The target is the HTH-type transcriptional regulator CdhR from Amycolatopsis.

Target sequence: MTTFLVSHRHNYWDVLQESVDLVPSRAIREATRLIESRPDHQHSVASLAHAVGVSVRVLERGFRRYLDITPHNYLRDVRLRRARQDLEVSVPDAVTVAEVARRHGFFHFGRFAATYRDRFDEAPSDTLRRAGELFG

Starting nanobody, numbered sequentially along the chain: QVQLVESGGGLVQAGGSLRLSCAASGSISLLNVMGWYRQAPGKQRELVAAIIGRRRTYYADSVKGRFTISRDNAKNTVYLQMNSLKPGDTAVYYCNLLDIAGEPGDNYWGQGTQVTVSS

A model of the two together, with the target as the first chain:
Amino acid sequence: MTTFLVSHRHNYWDVLQESVDLVPSRAIREATRLIESRPDHQHSVASLAHAVGVSVRVLERGFRRYLDITPHNYLRDVRLRRARQDLEVSVPDAVTVAEVARRHGFFHFGRFAATYRDRFDEAPSDTLRRAGELFG
Amino acid sequence: QVQLVESGGGLVQAGGSLRLSCAASGSISLLNVMGWYRQAPGKQRELVAAIIGRRRTYYADSVKGRFTISRDNAKNTVYLQMNSLKPGDTAVYYCNLLDIAGEPGDNYWGQGTQVTVSS
């Protein structure tokens, strides 16, 4: 048990848990932990559901109900964040945006660029150009 | 590690509005519960509003209908719009990030911003 954490968190965590629809179930929390810790792993909705011991339907419903996002889109968001980190430390002449996108599981460059811009308010080529300017 | 920086506090007349902002260093996941707490002198710190994901929210009864919490994941920022302010809302407001996916008790606190509502 995490007694020291409970005493410090009791007023805040317990209030959130008494509002039962705000705190995701253990299975949903574990699925997000798996995604966040291993975003380059070959996760699927099915493999995540299996790993946390629930059906695909339960996993999808939990993500929708508690997080207002699908498990697929959550995984995509984590992968987008990792792709951005990669671009930020890349040398523009050594890689292309398409190569970085593929490295992080994005096989359609146009979709990647659109999704990236929606998430970060800039194009992936802008991120790569900015990284190159730090060395120029 | 996550660092939280609040802004937007100040002095306002009763009935007025303020918008608090809390910028987080690094990326915030959708399973990080971000919230606003407040503490008036001589009182315990209380949860005012919380948000998990893009739209799931909690509000204390004393602020429902007057306060709105929102987040902008592109800017790693959470906001508290405070309308129809009352002198009883006077307090130091703290931003908090609770990592639900991590170990229990993974908490991060801002330094606080003073909100003073004059009658």
């Amino acid at each position: 048990m995490t007694t020291f954490l409970v005493s410090h968190r009791h007023n805040y965590w317990d209030v959130l848990q008494e509002s039962v629809d705000l705190v995701p179930s253990r299975a949903i929390r574990e699925a997000t932990r798996l995604i966040e810790s291993r975003p380059d792993h070959q996760h699927s909705v099915a493999s995540l559901a299996h790993a946390v011991g629930v059906s695909v339907r339960v996993l999808e419903r939990g993500f929708r109900r508690y997080l207002d996002i699908t498990p697929h889109n959550y995984l995509r968001d984590v992968r987008l964040r990792r792709a951005r980190q990669d671009l930020e430390v890349s040398v523009p002449d050594a890689v292309t945006v398409a190569e970085v996108a593929r490295r992080h599981g994005f096989f359609h460059f146009g979709r990647f660029a659109a999704t990236y811009r929606d998430r970060f308010d800039e194009a992936p080529s802008d991120t790569l150009r900015r990284a190159g300017e730090l060395f120029g | 590690q996550v660092q939280l920086v609040e802004s937007g506090g100040g002095l306002v007349q009763a009935g007025g509005s303020l918008r608090l902002s809390c910028a987080a260093s690094g990326s915030i996941s959708l399973l990080n519960v971000m919230g606003w707490y407040r503490q008036a002198p001589g009182k315990q710190r209380e949860l005012v509003a919380a948000i998990i994901g893009r739209r799931r929210t909690y509000y204390a009864d004393s602020v429902k209908g007057r306060f709105t919490i929102s987040r902008d994941n592109a800017k790693n920022t959470v906001y508290l719009q405070m309308n129809s302010l009352k002198p009883g809302d006077t307090a130091v407001y703290y931003c908090n990030l609770l990592d639900i996916a991590g170990e229990p008790g993974d908490n991060y606190w801002g330094q606080g911003t003073q909100v003073t509502v004059s009658s």

Every structure and binding effect described here is a computational prediction, not a measurement.

## Step 1: position 31

It would seem that p.Leu31Ser leaves predicted affinity for the target far higher. The starting binder cannot be placed reliably, whereas the variant settles with Ser31, in CDR1, against target Thr32 and hydrogen-bonded to target Tyr74. A small hydroxyl side chain probably suits this polar site better than a bulky hydrocarbon. The variant becomes the parent, the design on which further changes are made.

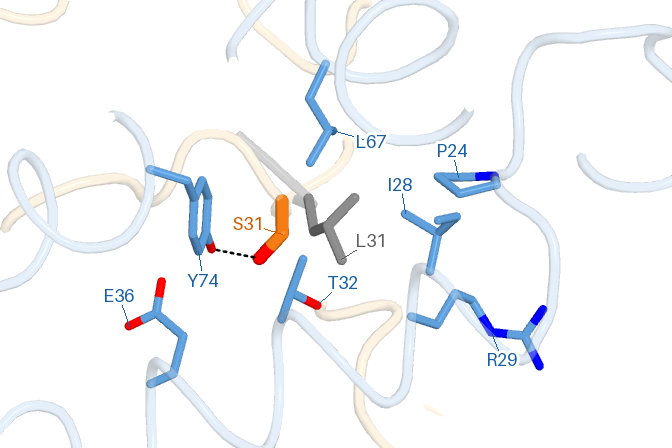
The p.Leu31Ser site, with the old side chain gray, the new one orange and target residues, including Thr32, Glu36 and Tyr74, blue. In every panel, a dashed line is a polar contact in that particular model; the text goes by what most predictions agree on, which may be fewer bonds.

## Step 2: position 29

Once p.Ser29Tyr is made, the modeled interaction is strengthened. Ser29, in CDR1, hydrogen-bonds to target Glu36 and Tyr74. Tyrosine instead lies against target Glu36, Val78 and Arg81 and hydrogen-bonds to Arg82, plausibly because its ring supplies both surface and reach. Binder Ser31 gains a hydrogen bond to target Glu36, while binder Asn76 and the Ile28 backbone bond to target Arg81. The change is kept.

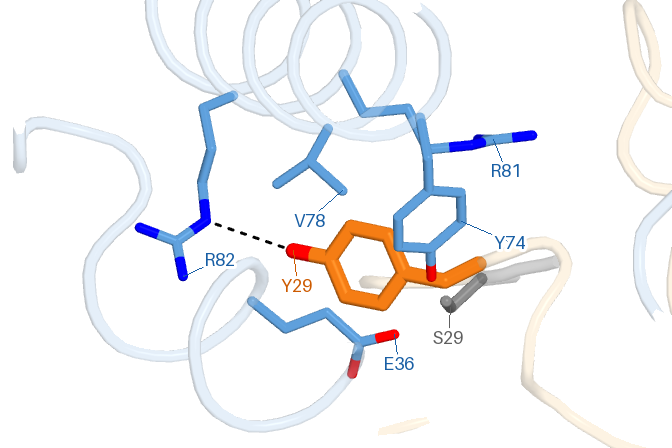
The p.Ser29Tyr site with target Glu36, Tyr74, Val78, Arg81 and Arg82.

## Step 3: position 54

As a result of p.Arg54Phe, predicted affinity is lost. Arg54, in CDR2, rests against target Asp68, whereas phenylalanine only grazes Asp68 and Leu67. The backbone of binder Ile100 and Gly102 also loses hydrogen bonds to target Arg29. A flexible, positive side chain is presumably a better neighbor for aspartate than a rigid, nonpolar ring. The parent stands.

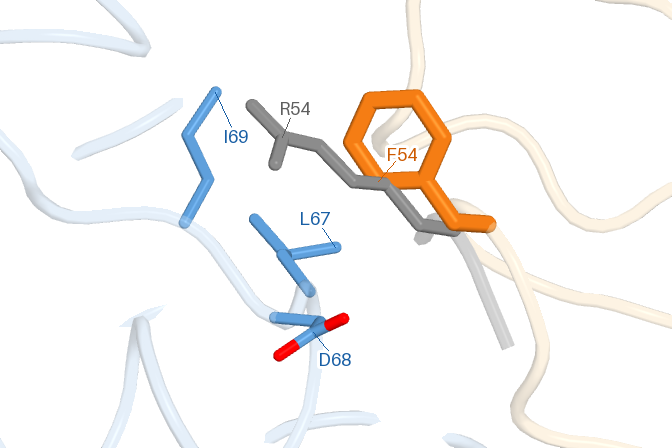
The p.Arg54Phe site with target Leu67, Asp68 and Ile69.

## Step 4: positions 31 and 104

Modeling suggests that p.Ser31Ile/p.Pro104Arg greatly loosens binding relative to the parent. In the parent, Ser31 hydrogen-bonds to target Glu36 and Tyr74, and Pro104, in CDR3, lies against target Trp13. The variant has no dependable placement. Isoleucine cannot supply the serine's side-chain bonds, a plausible cause, although the arginine may share the blame. Neither change is kept.

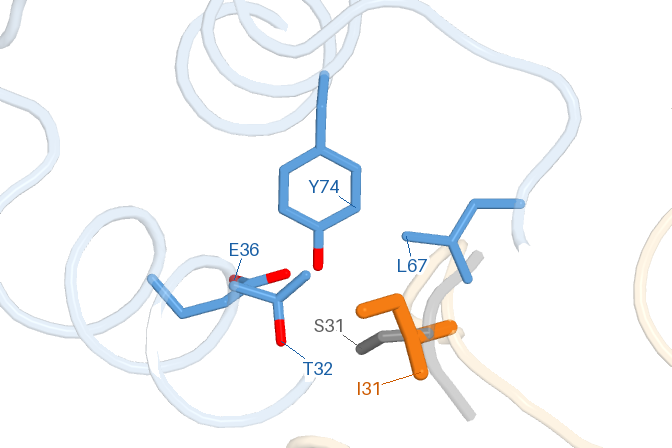
The p.Ser31Ile site with target Thr32, Glu36, Leu67 and Tyr74.

## Step 5: position 29

The change p.Tyr29His appears to leave predicted affinity far lower. The parent's tyrosine spans target Glu36, Val78 and Arg81 and bonds to Arg82, but with histidine no reliable complex emerges. An aromatic ring alone seems insufficient, perhaps because histidine is shorter and lacks the hydroxyl. Tyr29 stays.

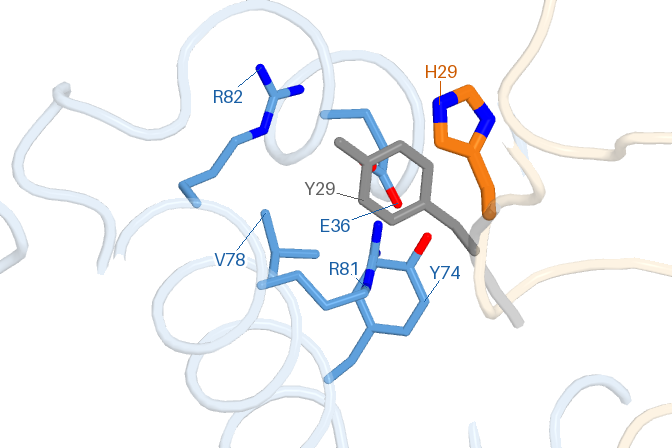
The p.Tyr29His site with target Glu36, Val78, Arg81 and Arg82.

## Step 6: positions 52 and 104

With p.Ile52Val/p.Pro104Tyr in place, the computed interaction is undermined. Ile52, in CDR2, touches target Leu22, Pro24 and Leu67, of which the shorter valine retains only Leu22. Binder Tyr104 merely brushes target Trp13, against which proline sits closely. Binder Asn107 gains contact with target Tyr12, but other contacts lapse, including that of binder Tyr29 with target Arg81. Poorer nonpolar packing at either changed site could be responsible, and both changes are dropped.

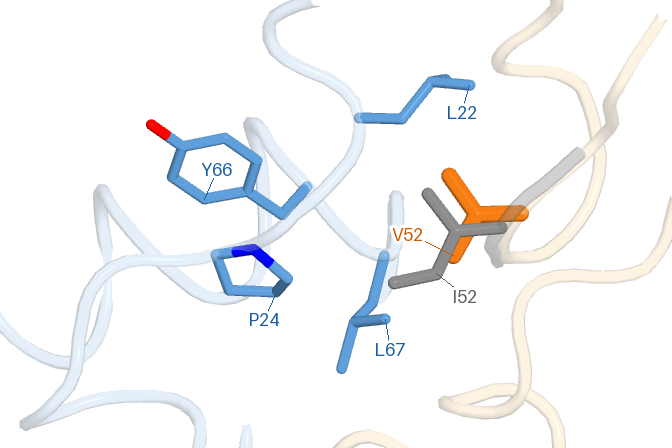
The p.Ile52Val site with target Leu22, Pro24, Tyr66 and Leu67.

## Step 7: positions 55 and 100

Following p.Arg55Leu/p.Ile100Val, predicted affinity falls. Leu55, in CDR2, still touches target Asp68 but cannot form the arginine's salt bridge. In CDR3, Val100 stays against target Trp13 and Arg29, yet lacks the isoleucine's contact with Pro24 and its backbone hydrogen bond to Arg29. The costs of lost charge pairing and shorter reach cannot be separated here. The parent is retained.

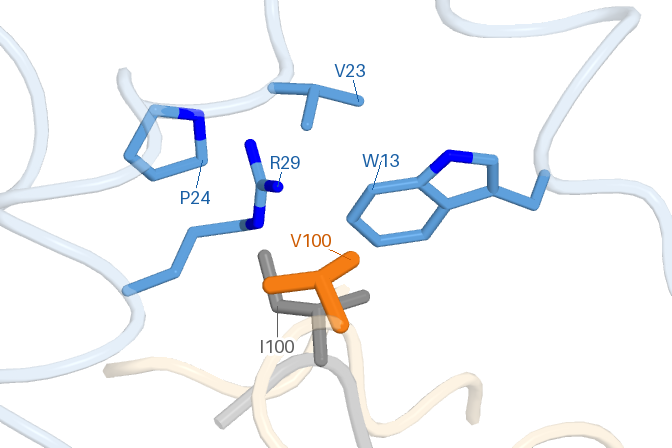
The p.Ile100Val site with target Trp13, Val23, Pro24 and Arg29.

## Step 8: positions 98 and 101

The modeled complex suggests that p.Leu98Phe/p.Ala101Tyr loosens binding sharply. Both positions lie in CDR3. Phe98 keeps the leucine's contact with target Trp13 and exchanges Asn11 for Leu16. Where Ala101 simply touches target Arg33, tyrosine adds hydrogen bonds to target Thr32 and the Arg29 backbone. However, the backbone of binder Ile100 and Gly102 loses its bonds to target Arg29. The larger rings may displace the loop, though the contacts do not explain so large a loss. The pair is discarded.

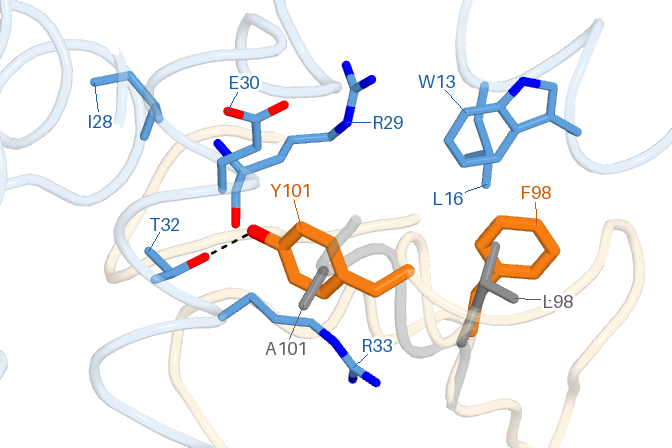
The p.Leu98Phe/p.Ala101Tyr sites, with the old binder laid onto the new pose, beside target Trp13, Leu16, Arg29, Thr32 and Arg33.

## Step 9: positions 31 and 55

It would seem that p.Ser31Ile/p.Arg55Met leaves predicted affinity much lower. No trustworthy pose is found. The new side chains can reproduce neither the hydrogen bonds from binder Ser31 to target Glu36 and Tyr74 nor the salt bridge from binder Arg55 to target Asp68. The resemblance to step 4 casts suspicion on Ile31, although neither step isolates it. The parent is unchanged.

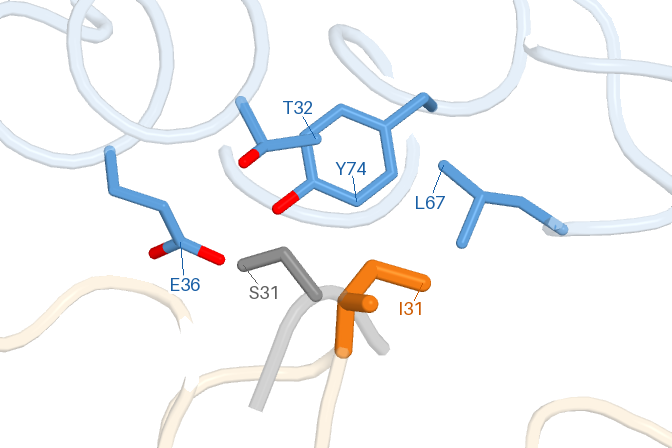
The p.Ser31Ile site amid target Thr32, Glu36, Leu67 and Tyr74.

## Step 10: positions 33 and 101

Once p.Val33Ile/p.Ala101Asn is made, the predicted interaction is strengthened. Binder Asn101 preserves the alanine's contact with target Arg33 and adds hydrogen bonds to Thr32 and Glu36, as befits an amide facing a polar helix. In CDR1, Val33 rests on target Leu16, whereas isoleucine only skims Leu16, Leu22 and Val23. Binder Arg54 gains a backbone bond to target Leu67, while losses include the bond from binder Ile100 to target Arg29. The new hydrogen bonds may explain the gain, but the credit belongs to the pair, and both changes are carried forward.

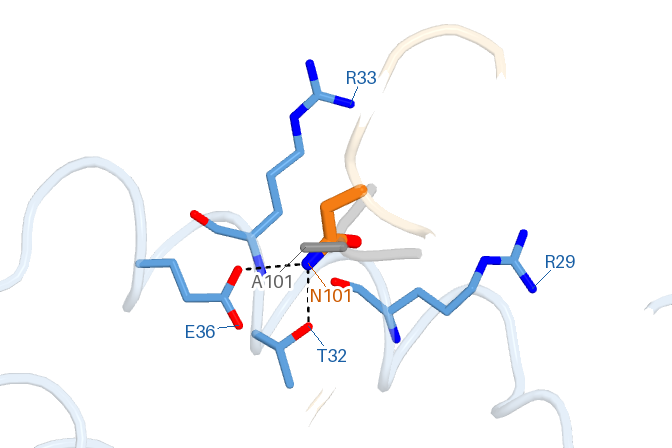
The p.Ala101Asn site with target Arg29, Thr32, Arg33 and Glu36.

## Step 11: position 29

As a result of p.Tyr29Asn, computed affinity is lost. Asparagine touches target Glu36 and hydrogen-bonds to Arg81, but gives up the tyrosine's contact with Val78 and its bond to Arg82. Binder Asn76 meanwhile loses its own bond to target Arg81. The short amide apparently cannot cover the same stretch of helix, and the parent keeps Tyr29.

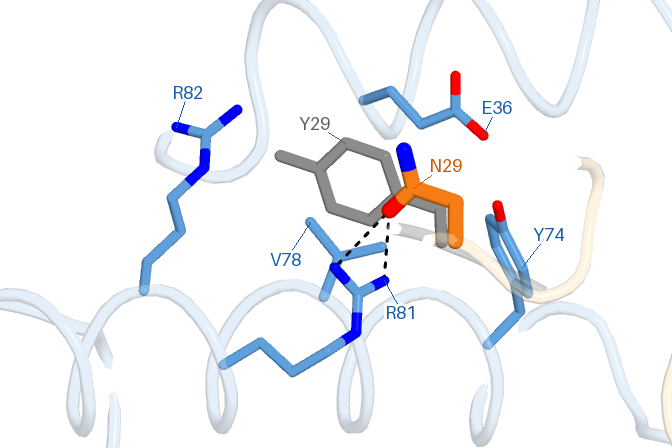
The p.Tyr29Asn site with target Glu36, Val78, Arg81 and Arg82.

## Step 12: positions 28 and 58

In the modeled complex, p.Ile28Thr/p.Tyr58Pro greatly loosens binding. Thr28, in CDR1, keeps the backbone bond to target Arg81 and adds one from its side chain. Pro58, in CDR2, sits against target Leu22, which tyrosine only grazes. These local gains do not explain the result. Elsewhere, binder Ile52 parts from target Pro24 and Leu67, and binder Asn76 loses its bond to target Arg81. Proline may distort the CDR2 strand, or threonine may compete with Asn76. Both changes are set aside.

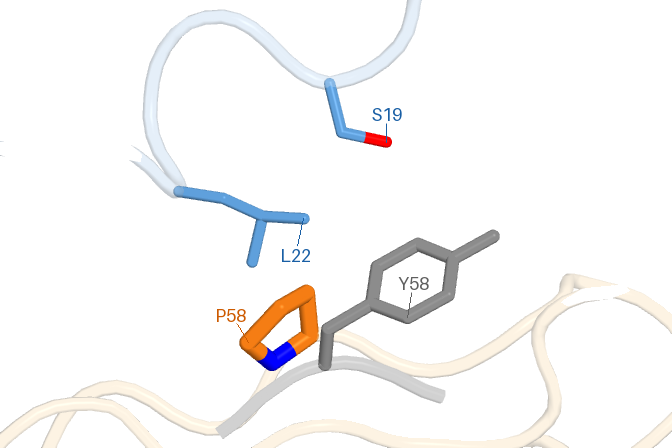
The p.Tyr58Pro site with target Ser19 and Leu22.

## Step 13: positions 27 and 58

The pair p.Ser27Arg/p.Tyr58Ser appears to leave predicted affinity higher. Ser27, in CDR1, scarcely reaches target Gln85, whereas arginine hydrogen-bonds to it and lies along target Arg82 despite their like charges. Binder Ser58 replaces the tyrosine's glancing contacts with a hydrogen bond to target Asp21 and closer contact with Leu22. Binder Ile33, Leu47 and Trp109 also settle against target Leu22, Glu18 and Val15, respectively, although binder Arg56 loses a bond to the target Arg65 backbone. Longer reach at one site and less bulk at the other may allow a closer fit. This variant becomes the parent.

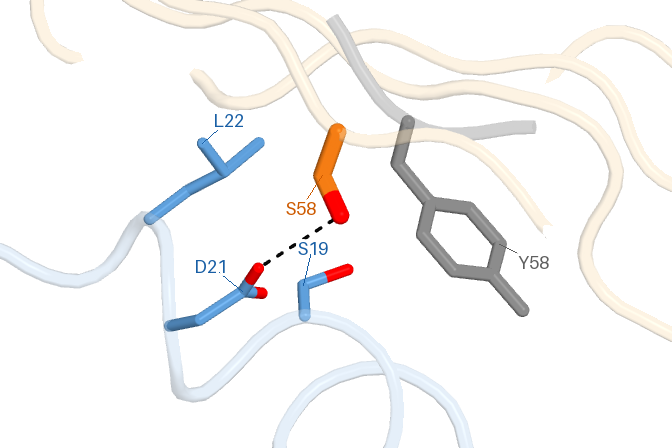
The p.Tyr58Ser site with target Ser19, Asp21 and Leu22.

## Step 14: position 52

Once p.Ile52Ser is introduced, the modeled interaction is severely undermined. Serine touches target Leu22 and bonds to its backbone, but abandons the isoleucine's contacts with Pro24 and Leu67. Binder Arg54, Arg55 and Arg56 also lose contacts with target Leu67, Asp68 and Leu22, respectively. This single change suggests that nonpolar bulk at position 52 seats much of CDR2, a role that the new hydrogen bond does not fill. Ile52 stays.

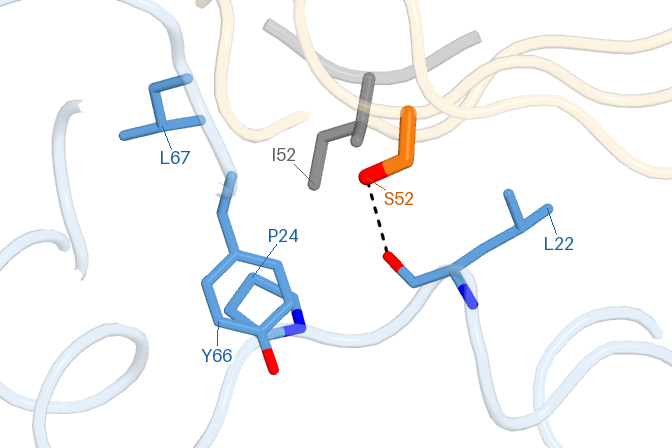
The p.Ile52Ser site with target Leu22, Pro24, Tyr66 and Leu67.

## Step 15: positions 29 and 33

With p.Tyr29Asn/p.Ile33His, a great deal of predicted affinity is lost. The binder can no longer be positioned with confidence. In the parent, Tyr29 covers target Glu36, Val78 and Arg81, and Ile33 nestles against target Ser19, Leu22 and Val23. Asn29 alone costs less in step 11, albeit on an earlier parent, so a polar histidine on this largely nonpolar patch probably adds to the damage. Neither change is adopted.

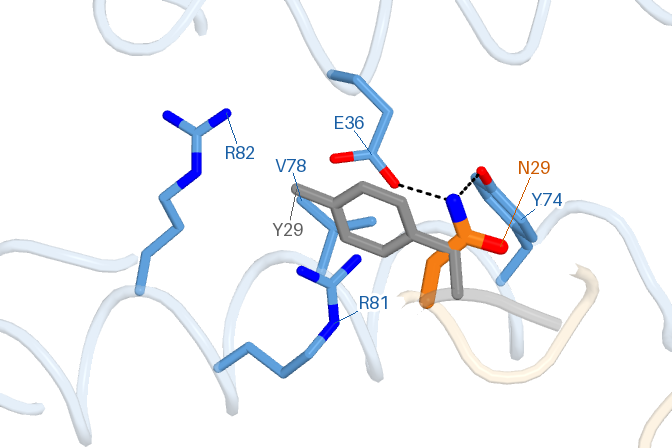
The p.Tyr29Asn site amid target Glu36, Tyr74, Val78, Arg81 and Arg82.

## Step 16: positions 98 and 101

The modeled complex suggests that p.Leu98Phe/p.Asn101Arg makes binding far looser than in the parent. Binder Leu98 meets target Tyr12, Val15 and Leu16, but phenylalanine retains only Leu16. Binder Arg101 forms a salt bridge with target Glu36, yet forfeits the asparagine's bond to Thr32 and lies against the positive Arg33. Phe98 also features in the large loss of step 8 and may fit poorly, though it is never tested alone. The parent stands.

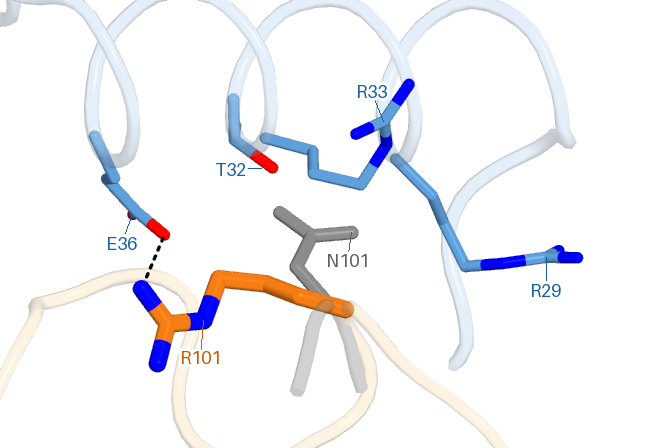
The p.Asn101Arg site with target Arg29, Thr32, Arg33 and Glu36.

## What the predictions favor

The best design overall is that of step 13, which carries p.Ser27Arg/p.Ser29Tyr/p.Leu31Ser/p.Val33Ile/p.Tyr58Ser/p.Ala101Asn. Its interface is modeled with confidence, and it is predicted to bind far better than the starting nanobody.

Final sequence: QVQLVESGGGLVQAGGSLRLSCAASGRIYLSNIMGWYRQAPGKQRELVAAIIGRRRTSYADSVKGRFTISRDNAKNTVYLQMNSLKPGDTAVYYCNLLDINGEPGDNYWGQGTQVTVSS

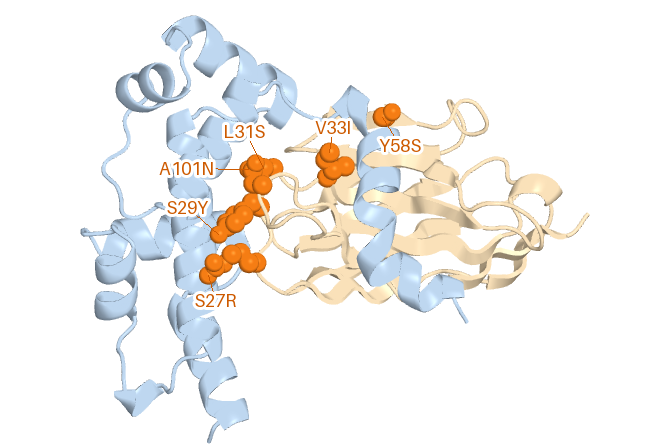
The whole final complex, with the target pale blue, the binder pale orange and side chains that differ from the start as orange spheres.

Against the target's polar helical surface, the predictions favor a small hydroxyl side chain at binder position 31, bonding to target Glu36 and Tyr74, and tyrosine at 29, reaching across target Val78 to Arg82. Single changes support both choices. They also support isoleucine at binder position 52, on the nonpolar patch of target Leu22, Pro24 and Leu67, and arginine at 54, beside target Asp68.

Paired changes give less direct support to the rest. Among polar binder residues, they favor Arg27 reaching target Gln85, Arg55 pairing with target Asp68, a small Ser58 at target Asp21 and a compact Asn101 at target Thr32 and Glu36. For packing, they favor the branched aliphatic side chains of binder Ile33, Leu98 and Ile100.

The predictions argue against hydrophobic bulk at binder position 31, shorter side chains at 29 or 52 and removal of positive charge facing target Asp68. More tentatively, they disfavor histidine at 33, proline at 58, phenylalanine at 98, large residues at 101 and replacement of Pro104. A new hydrogen bond or salt bridge does not by itself ensure better predicted binding, and has to be weighed against the contacts lost around it.